# Interface edits in a minibinder against a JAB domain-containing protein

The binder covers two helical stretches and their adjoining loops on a JAB domain-containing protein from a Gemmatimonadales bacterium. This surface combines small and hydrophobic residues with several arginines, and the 63-residue minibinder meets it with its first two helices. Every structure and every outcome described here is a computational prediction, not a measurement.

Target sequence: MTRAAVLGVALLALGASRAPRAFRFEPDAQAELRRLWVASSEAKTERVACLTGDIRGDTVRVTRILPLTGWADSLTASARQSLDTCAPPRWQGTVHTHVALRDGTRPYSRFSGADRGVNRIWWRRWKVDGVFCVLFSATDAYCEIDGPRGLAIFPRSTY

Starting binder sequence: NREEEKQEYIEFAFEHAEYAKKHNSKAAVEFVEEFLEVFREEFKGEENVEDIYEYVLKLLKEI

A model of the two together, with the target as the first chain:
């Protein structure tokens, strides 16, 4: 809180770099995300996609996604593919799914440490703010904007 | 919590180092090296961070 509040105050003091206040998915992205969730849920495996949108205003808008084809069971291959494929300027970040396991374990509704680490590789590599989401239900996503300007968290964004 | 998050980073690093070794993959080695730098920076000053960093790098060099 205190350190994040200090960083947020510094960004707001500049005015032009104010943190976004809202986050939404546009209709095309919503439809694409719903298909991604269904595919992931039916397969009981994580799925990954690139995402793009507009992060310049007070509202971050996700406009499209591109599911990564050829996704393998290997976590390493999926993470590496997303870093290479989901690059700016065409893409602004990534989204993946946290579906329920066969044993009924509830979906994890935030980034794991591993997820957070991969997101940070992305923006350290490209040196721009990225948009990173994880779908944790058929209707909701956890999203972060992370990058040189700092971190903004949207813990529940409906798609 | 912070300690749980740290363990998740550690597990991820070992899993991907094992993958890189199993597949003799230079691309996977580079990925793990990048991840280790993020890990070291994120948990700077905490217990065993440098030890884990060095150990995983040693495993990667055996590839």
């Amino acid at each position: 809180m205190t350190r994040a509040a200090v960083l947020g105050v510094a960004l707001l003091a500049l005015g032009a770099s104010r943190a976004p206040r809202a986050f939404r998915f546009e209709p095309d992205a919503q439809a694409e995300l719903r298909r991604l969730w269904v595919a992931s849920s039916e397969a009981k495996t994580e799925r990954v996609a690139c995402l793009t949108g507009d992060i310049r205003g007070d509202t971050v808008r996700v406009t499209r996604i591109l599911p990564l084809t050829g996704w393998a069971d290997s976590l390493t291959a999926s993470a590496r593919q997303s870093l290479d494929t989901c690059a700016p300027p065409r893409w602004q970040g990534t989204v993946h799914t946290h579906v329920a396991l066969r044993d009924g374990t509830r979906p994890y509704s935030r980034f794991s440490g591993a997820d957070r680490g991969v997101n940070r590789i992305w923006w350290r590599r490209w040196k721009v703010d990225g948009v990173f989401c994880v779908l944790f239900s058929a209707t909701d996503a956890y999203c972060e904007i992370d990058g040189p300007r700092g971190l903004a968290i949207f813990p529940r964004s409906t798609y | 919590n912070r300690e749980e998050e740290k363990q998740e980073y550690i597990e991820f690093a070992f899993e991907h180092a094992e993958y890189a070794k199993k597949h003799n993959s230079k691309a996977a080695v580079e990925f793990v090296e990048e991840f280790l730098e993020v890990f070291r920076e994120e948990f700077k000053g905490e217990e065993n961070v440098e030890d884990i960093y060095e150990y995983v790098l040693k495993l990667l060099k055996e590839i």

Each variant is compared with the parent, meaning the best design up to that point. All residues mentioned with numbers above 63 belong to the target.

## 1. F31M

Binder Phe31, in helix 2, rests against target Ala79, Arg80, Leu83 and Ile121. Replacing it with methionine is computed to be unfavorable, so the parent stays. The model cannot place the variant reliably. A flexible side chain may bridge the two target helices less well than a flat ring.

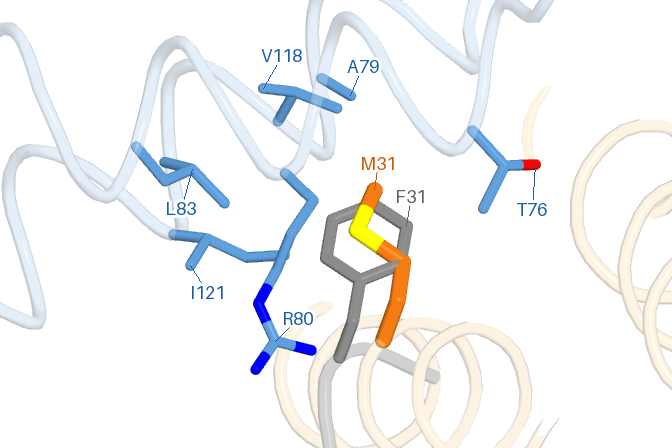
F31M is shown near target Ala79, Arg80, Leu83 and Ile121, with the old side chain gray, the new one orange and target residues blue. These views use one predicted model apiece and draw its polar contacts as dashes; a bond that most other predictions lack is treated as absent in the text.

## 2. E5D and E41D

Two binder glutamates are shortened: Glu5, which touches target Gly113 and pairs with Arg116, and Glu41, which pairs with Arg124. The variant performs about like the parent in silico and is not kept. Both salt bridges survive, and Asp5 adds one to Arg110, suggesting that these sites tolerate a shorter acid.

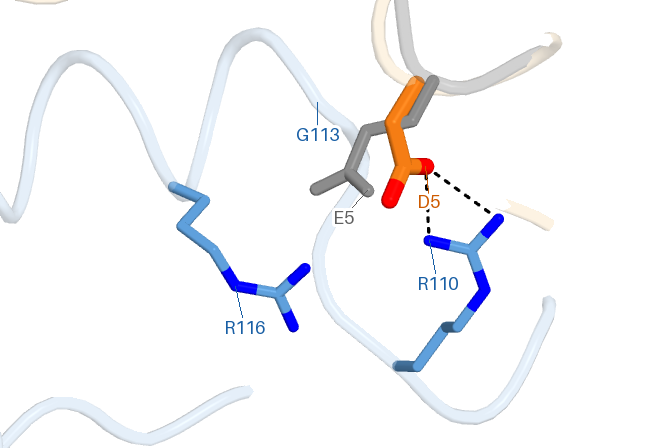
E5D is shown with target Arg110, Gly113 and Arg116.

## 3. A28T

Binder Ala28, in helix 2, only grazes target Thr76 and Arg80. Threonine here is expected to help, and the variant becomes the parent. Thr28 hydrogen-bonds to Arg80, so the gain probably comes from engaging a residue that alanine hardly reaches.

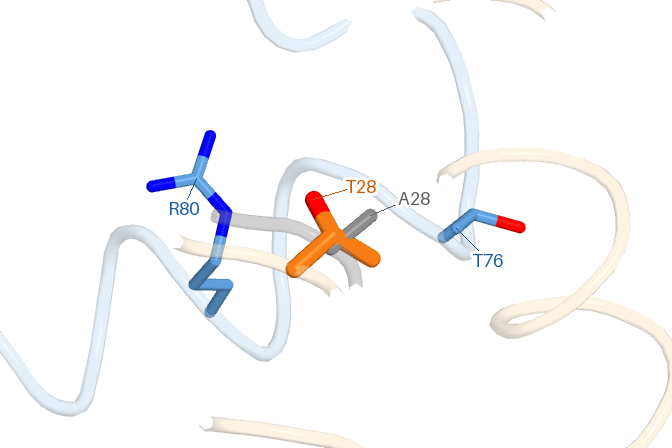
A28T is shown with target Thr76 and Arg80.

## 4. T28W

Tryptophan replaces the binder threonine that hydrogen-bonds to target Arg80. The edit is computed to be roughly neutral, and Thr28 stays. The ring lies against Ala77 and Arg80, but binder Ala27 loses Arg80 and binder Phe31 loses Ile121. The new packing may simply offset what is given up.

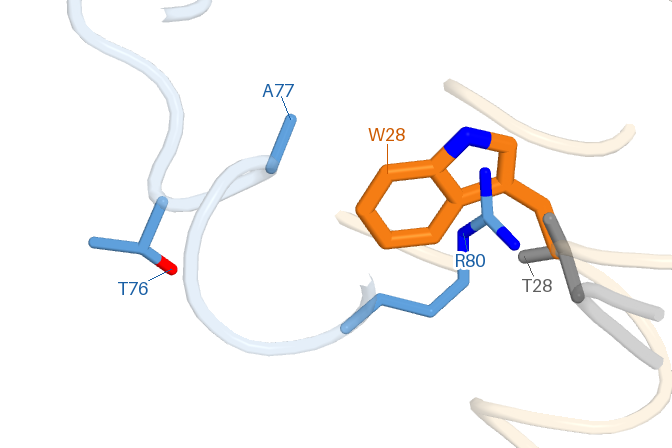
T28W is shown with target Thr76, Ala77 and Arg80.

## 5. Y19V and F31Y

Binder Tyr19, in helix 1, touches target Thr76, while Phe31 contacts Arg80, Leu83 and Ile121. With both edits, the design is far less likely to bind, by the model, and is dropped. No dependable binding mode emerges. Valine shortens the reach toward Thr76 and tyrosine brings a hydroxyl to a largely nonpolar site, and either could be responsible.

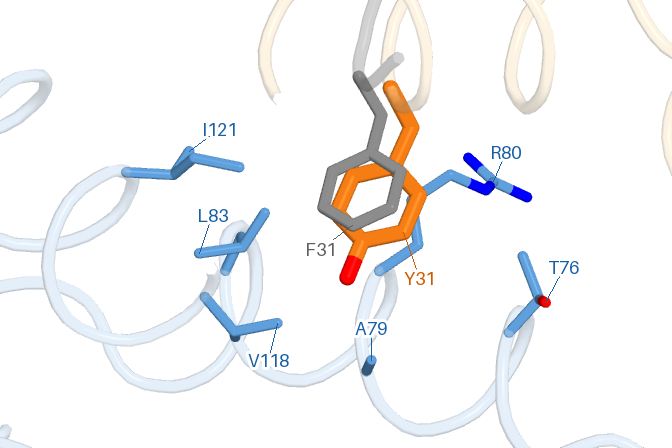
F31Y is shown with target Thr76, Arg80, Leu83 and Ile121.

## 6. F31Y and E42R

The same tyrosine edit, at the ring touching target Arg80, Leu83 and Ile121, accompanies a charge reversal at binder Glu42, the salt-bridge partner of Arg120. The pair is expected to hurt greatly, and neither is kept. The binder's position becomes uncertain. Repulsion between Arg42 and Arg120 is plausible but cannot be separated from the tyrosine's effect.

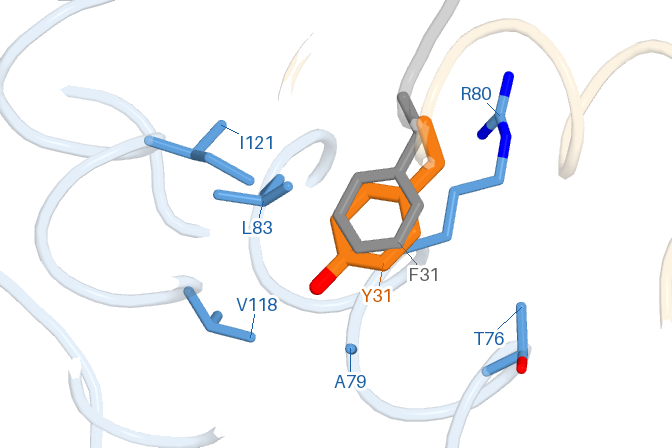
F31Y is shown with target Ala79, Arg80, Leu83 and Ile121.

## 7. E8Q and F35I

Binder Glu8 touches target Ser112 and hydrogen-bonds to the Gly113 backbone, while Phe35 covers Ala114, Gly117 and Ile121. This variant badly underperforms in silico, leaving the parent in place. It has no well-defined complex. Glutamine removes a charge suited to the start of a target helix, and isoleucine may cover the flat surface at Gly117 poorly, though neither effect is isolated.

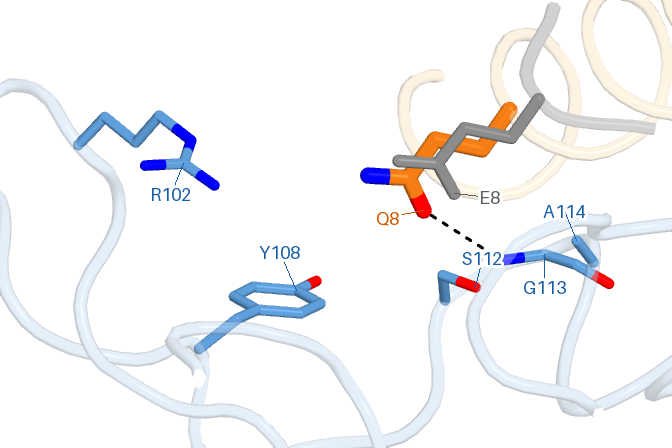
E8Q is shown with target Ser112, Gly113 and Ala114.

## 8. Y9R and A27K

Binder Tyr9 lies over target Gly113 and Gly117, and Ala27 touches Arg80. With basic residues at both positions, the variant is expected to be a stronger binder, and both edits carry forward.

Arg9 keeps the glycine contacts and adds a hydrogen bond to the Gly113 backbone. Lys27 touches Arg80 despite their like charges, and binder Phe35 now reaches Val118. Glycine leaves its backbone accessible, so the new bond is a plausible source of the gain, but neither edit is tested alone.

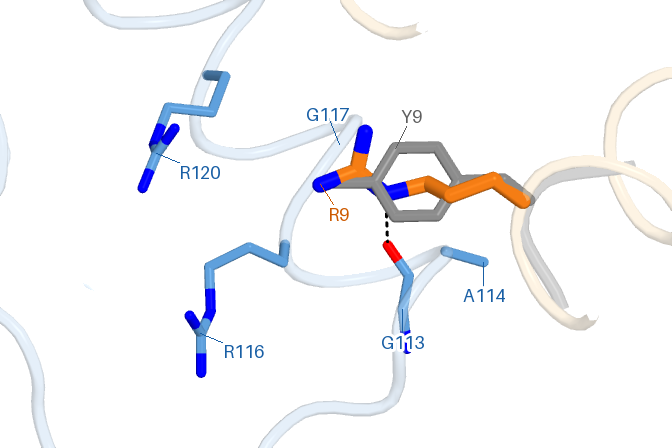
Y9R is shown with target Gly113, Arg116 and Gly117.

## 9. F35D and E41A

Binder Phe35 sits against target Ala114, Gly117, Val118 and Ile121, and Glu41 pairs with Arg124. Changing them to aspartate and alanine is computed to be highly unfavorable, and the parent stands. The model finds no trustworthy placement. A charge facing nonpolar residues is probably costly, and removing the salt bridge may add to the loss.

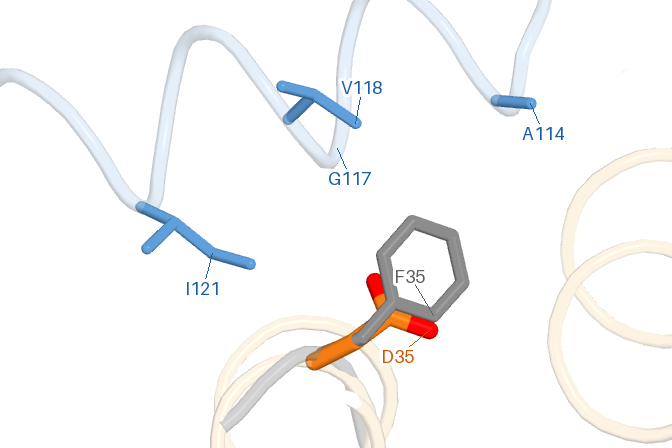
F35D is overlaid on the parent's pose beside target Ala114, Gly117, Val118 and Ile121.

## 10. E4Y and E8K

Binder Glu4 makes only glancing contact with target Tyr108 and Arg110, whereas Glu8 hydrogen-bonds to the Gly113 backbone. The variant is expected to be a much weaker binder and is set aside. Tyr4 finds no consistent partner, Lys8 merely brushes Gly113 and Ala114, and binder Phe35 loses Val118. A lysine side chain cannot accept a hydrogen bond from the backbone, which may explain the drop, although Tyr4 could contribute.

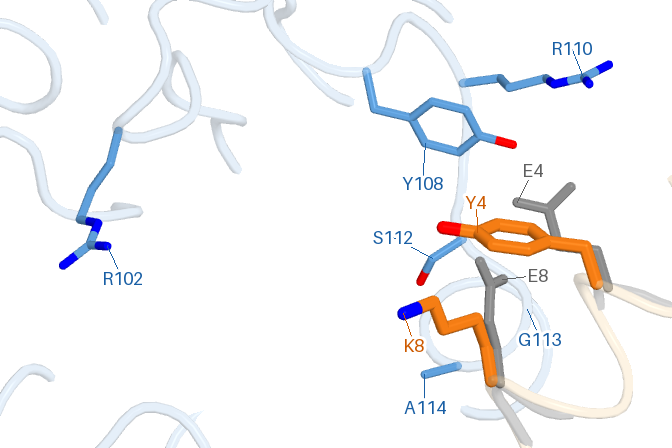
E8K and E4Y are shown with target Tyr108, Arg110, Gly113 and Ala114.

## 11. F31Y

In the present parent, binder Phe31 contacts target Ala79, Arg80, Leu83, Val118 and Ile121. Tyrosine alone is expected to hurt severely, so phenylalanine stays. The complex is no longer predicted with confidence, probably because the site has neither room nor a partner for the hydroxyl. This edit could by itself account for variants 5 and 6.

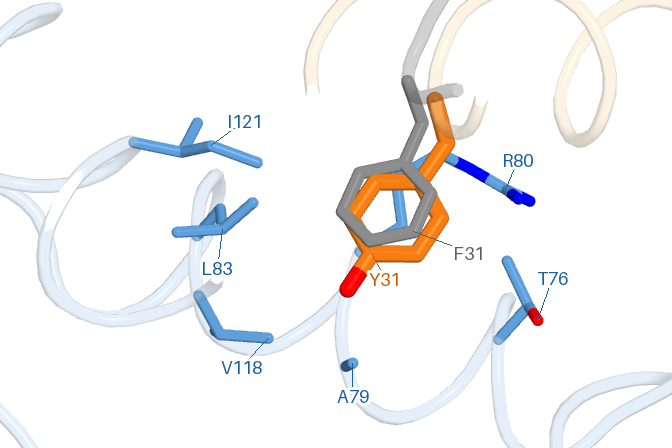
F31Y is shown with target Ala79, Leu83, Val118 and Ile121.

## 12. F31Y and F35Y

Hydroxyls are added to binder Phe31, which spans both target helices, and Phe35, which covers Ala114, Gly117, Val118 and Ile121. By the model, this variant is far less likely to bind, and it is discarded. Tyr31 retains only Ala79 and Leu83, and Tyr35 only Gly117 and Ile121. Binder Arg9 loses its backbone hydrogen bond and Val38 loses Arg120, suggesting that the larger, more polar rings unsettle the wider interface.

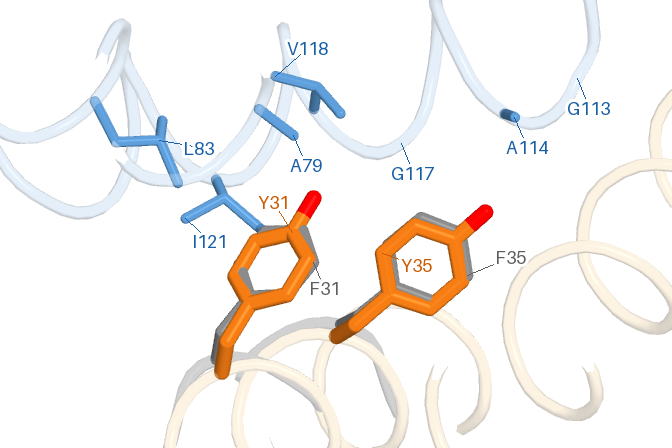
F31Y and F35Y are shown with target Ala79, Leu83, Gly117 and Ile121.

## 13. E5R and V38T

Binder Glu5 touches target Gly113, and Val38 leans against Arg120 and Ile121. Together the edits are computed to be strongly unfavorable, and the parent is retained. There is no reliable pose to interpret. Arg5 may be repelled by nearby target arginines, while Thr38 puts a hydroxyl into a hydrophobic contact.

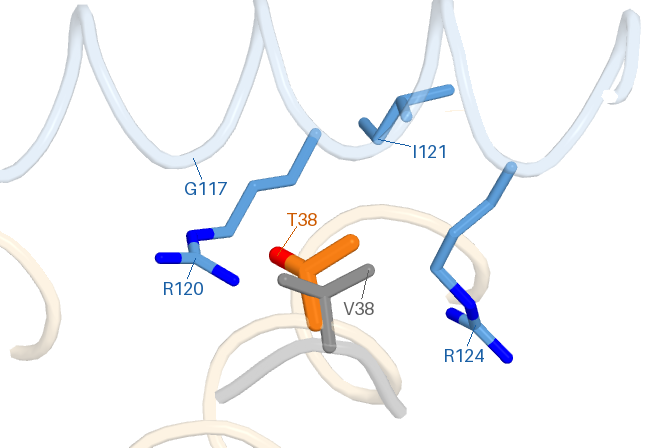
V38T is shown with target Gly117, Arg120, Ile121 and Arg124.

## 14. E15N and H16S

In binder helix 1, Glu15 has no persistent target contact and His16 rests on target Thr76. The variant greatly outperforms the parent in silico and replaces it.

Ser16 touches and hydrogen-bonds to Thr76, which Asn15 only skims. Binder Phe12 gains Thr76 but loses Val118, Tyr19 gains Ser74 and Ala77, and the Lys27 charge is no longer close to Arg80. Smaller side chains may let helix 1 settle more snugly around Thr76, though the share due to each edit is unknown.

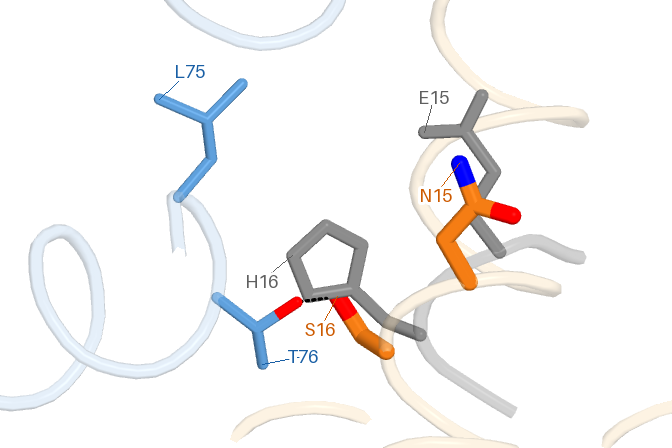
H16S and E15N are shown with target Leu75 and Thr76.

## 15. F31M and F35Y

Binder Phe31 now touches target Thr76, Ala79, Arg80, Leu83, Val118 and Ile121, while Phe35 still covers Ala114, Gly117, Val118 and Ile121. Editing both is expected to give a weaker binder, so the phenylalanines remain. Met31 keeps only Ala79, Arg80 and Leu83, and Tyr35 only Gly117 and Ile121. Binder Phe12 regains Val118, apparently too little to make up for the thinner packing.

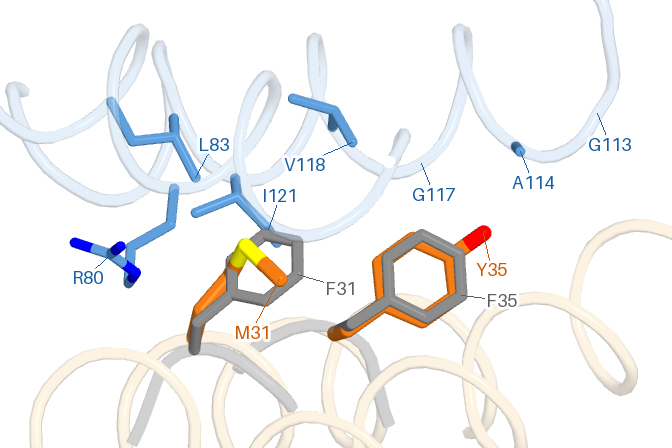
F31M and F35Y are shown with target Arg80, Leu83, Gly117 and Ile121.

## 16. R9P

Binder Arg9 hydrogen-bonds to the target Gly113 backbone and lies along Gly113, Arg116 and Gly117. The proline variant underperforms in silico and is not adopted. Pro9 touches only Gly113, binder Glu5 loses Gly113 and its salt bridge to Arg116, and Phe35 loses Val118. Binder Glu8 gains hydrogen bonds to Ser112 and the Ala114 backbone, but proline's short reach and tendency to distort helices probably outweigh them.

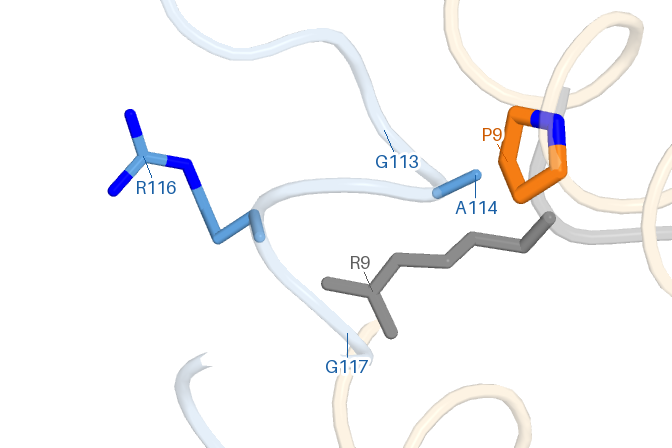
R9P is shown with target Gly113, Ala114, Arg116 and Gly117.

## The best design and what the predictions favor

Variant 14 is the best overall. It carries Y9R, E15N, H16S, A27K and A28T, and is expected to be a much stronger binder than the starting design, with a confidently predicted interface.

Final binder sequence: NREEEKQERIEFAFNSAEYAKKHNSKKTVEFVEEFLEVFREEFKGEENVEDIYEYVLKLLKEI

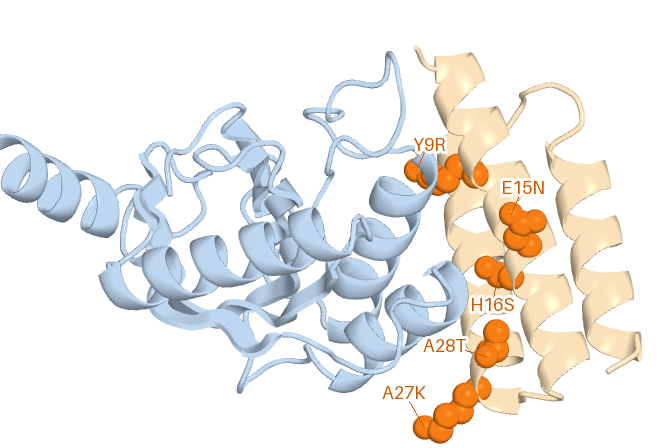
The final complex is shown with the target pale blue, the binder pale orange and the side chains that differ from the start as orange spheres.

The predictions favor a hydrophobic center, with binder Phe31 spanning the two target helices and Phe35 covering the surface around Gly117, flanked by binder Phe12 and Val38. The evidence is firmest at position 31, where methionine and tyrosine are each unfavorable alone. Every replacement of Phe35 also fares poorly, but always alongside another edit.

Around this center, the model favors side chains that reach the target without crowding it: Arg9 along the Gly113 backbone, a small polar Ser16 at Thr76, and Thr28 at Arg80, where tryptophan does about as well. Of the three, only Thr28 is introduced alone, as Arg9 arrives with Lys27 and Ser16 with Asn15.

At the edge, the favored design keeps acids at binder positions 5, 34, 41 and 42 opposite target arginines, and Glu8 at the Gly113 backbone. Aspartate appears acceptable at 5 and 41. The predictions argue against hydroxyls or charges in the hydrophobic center, against proline at position 9 and, on the weaker evidence of paired edits, against neutralizing or reversing the interface acids.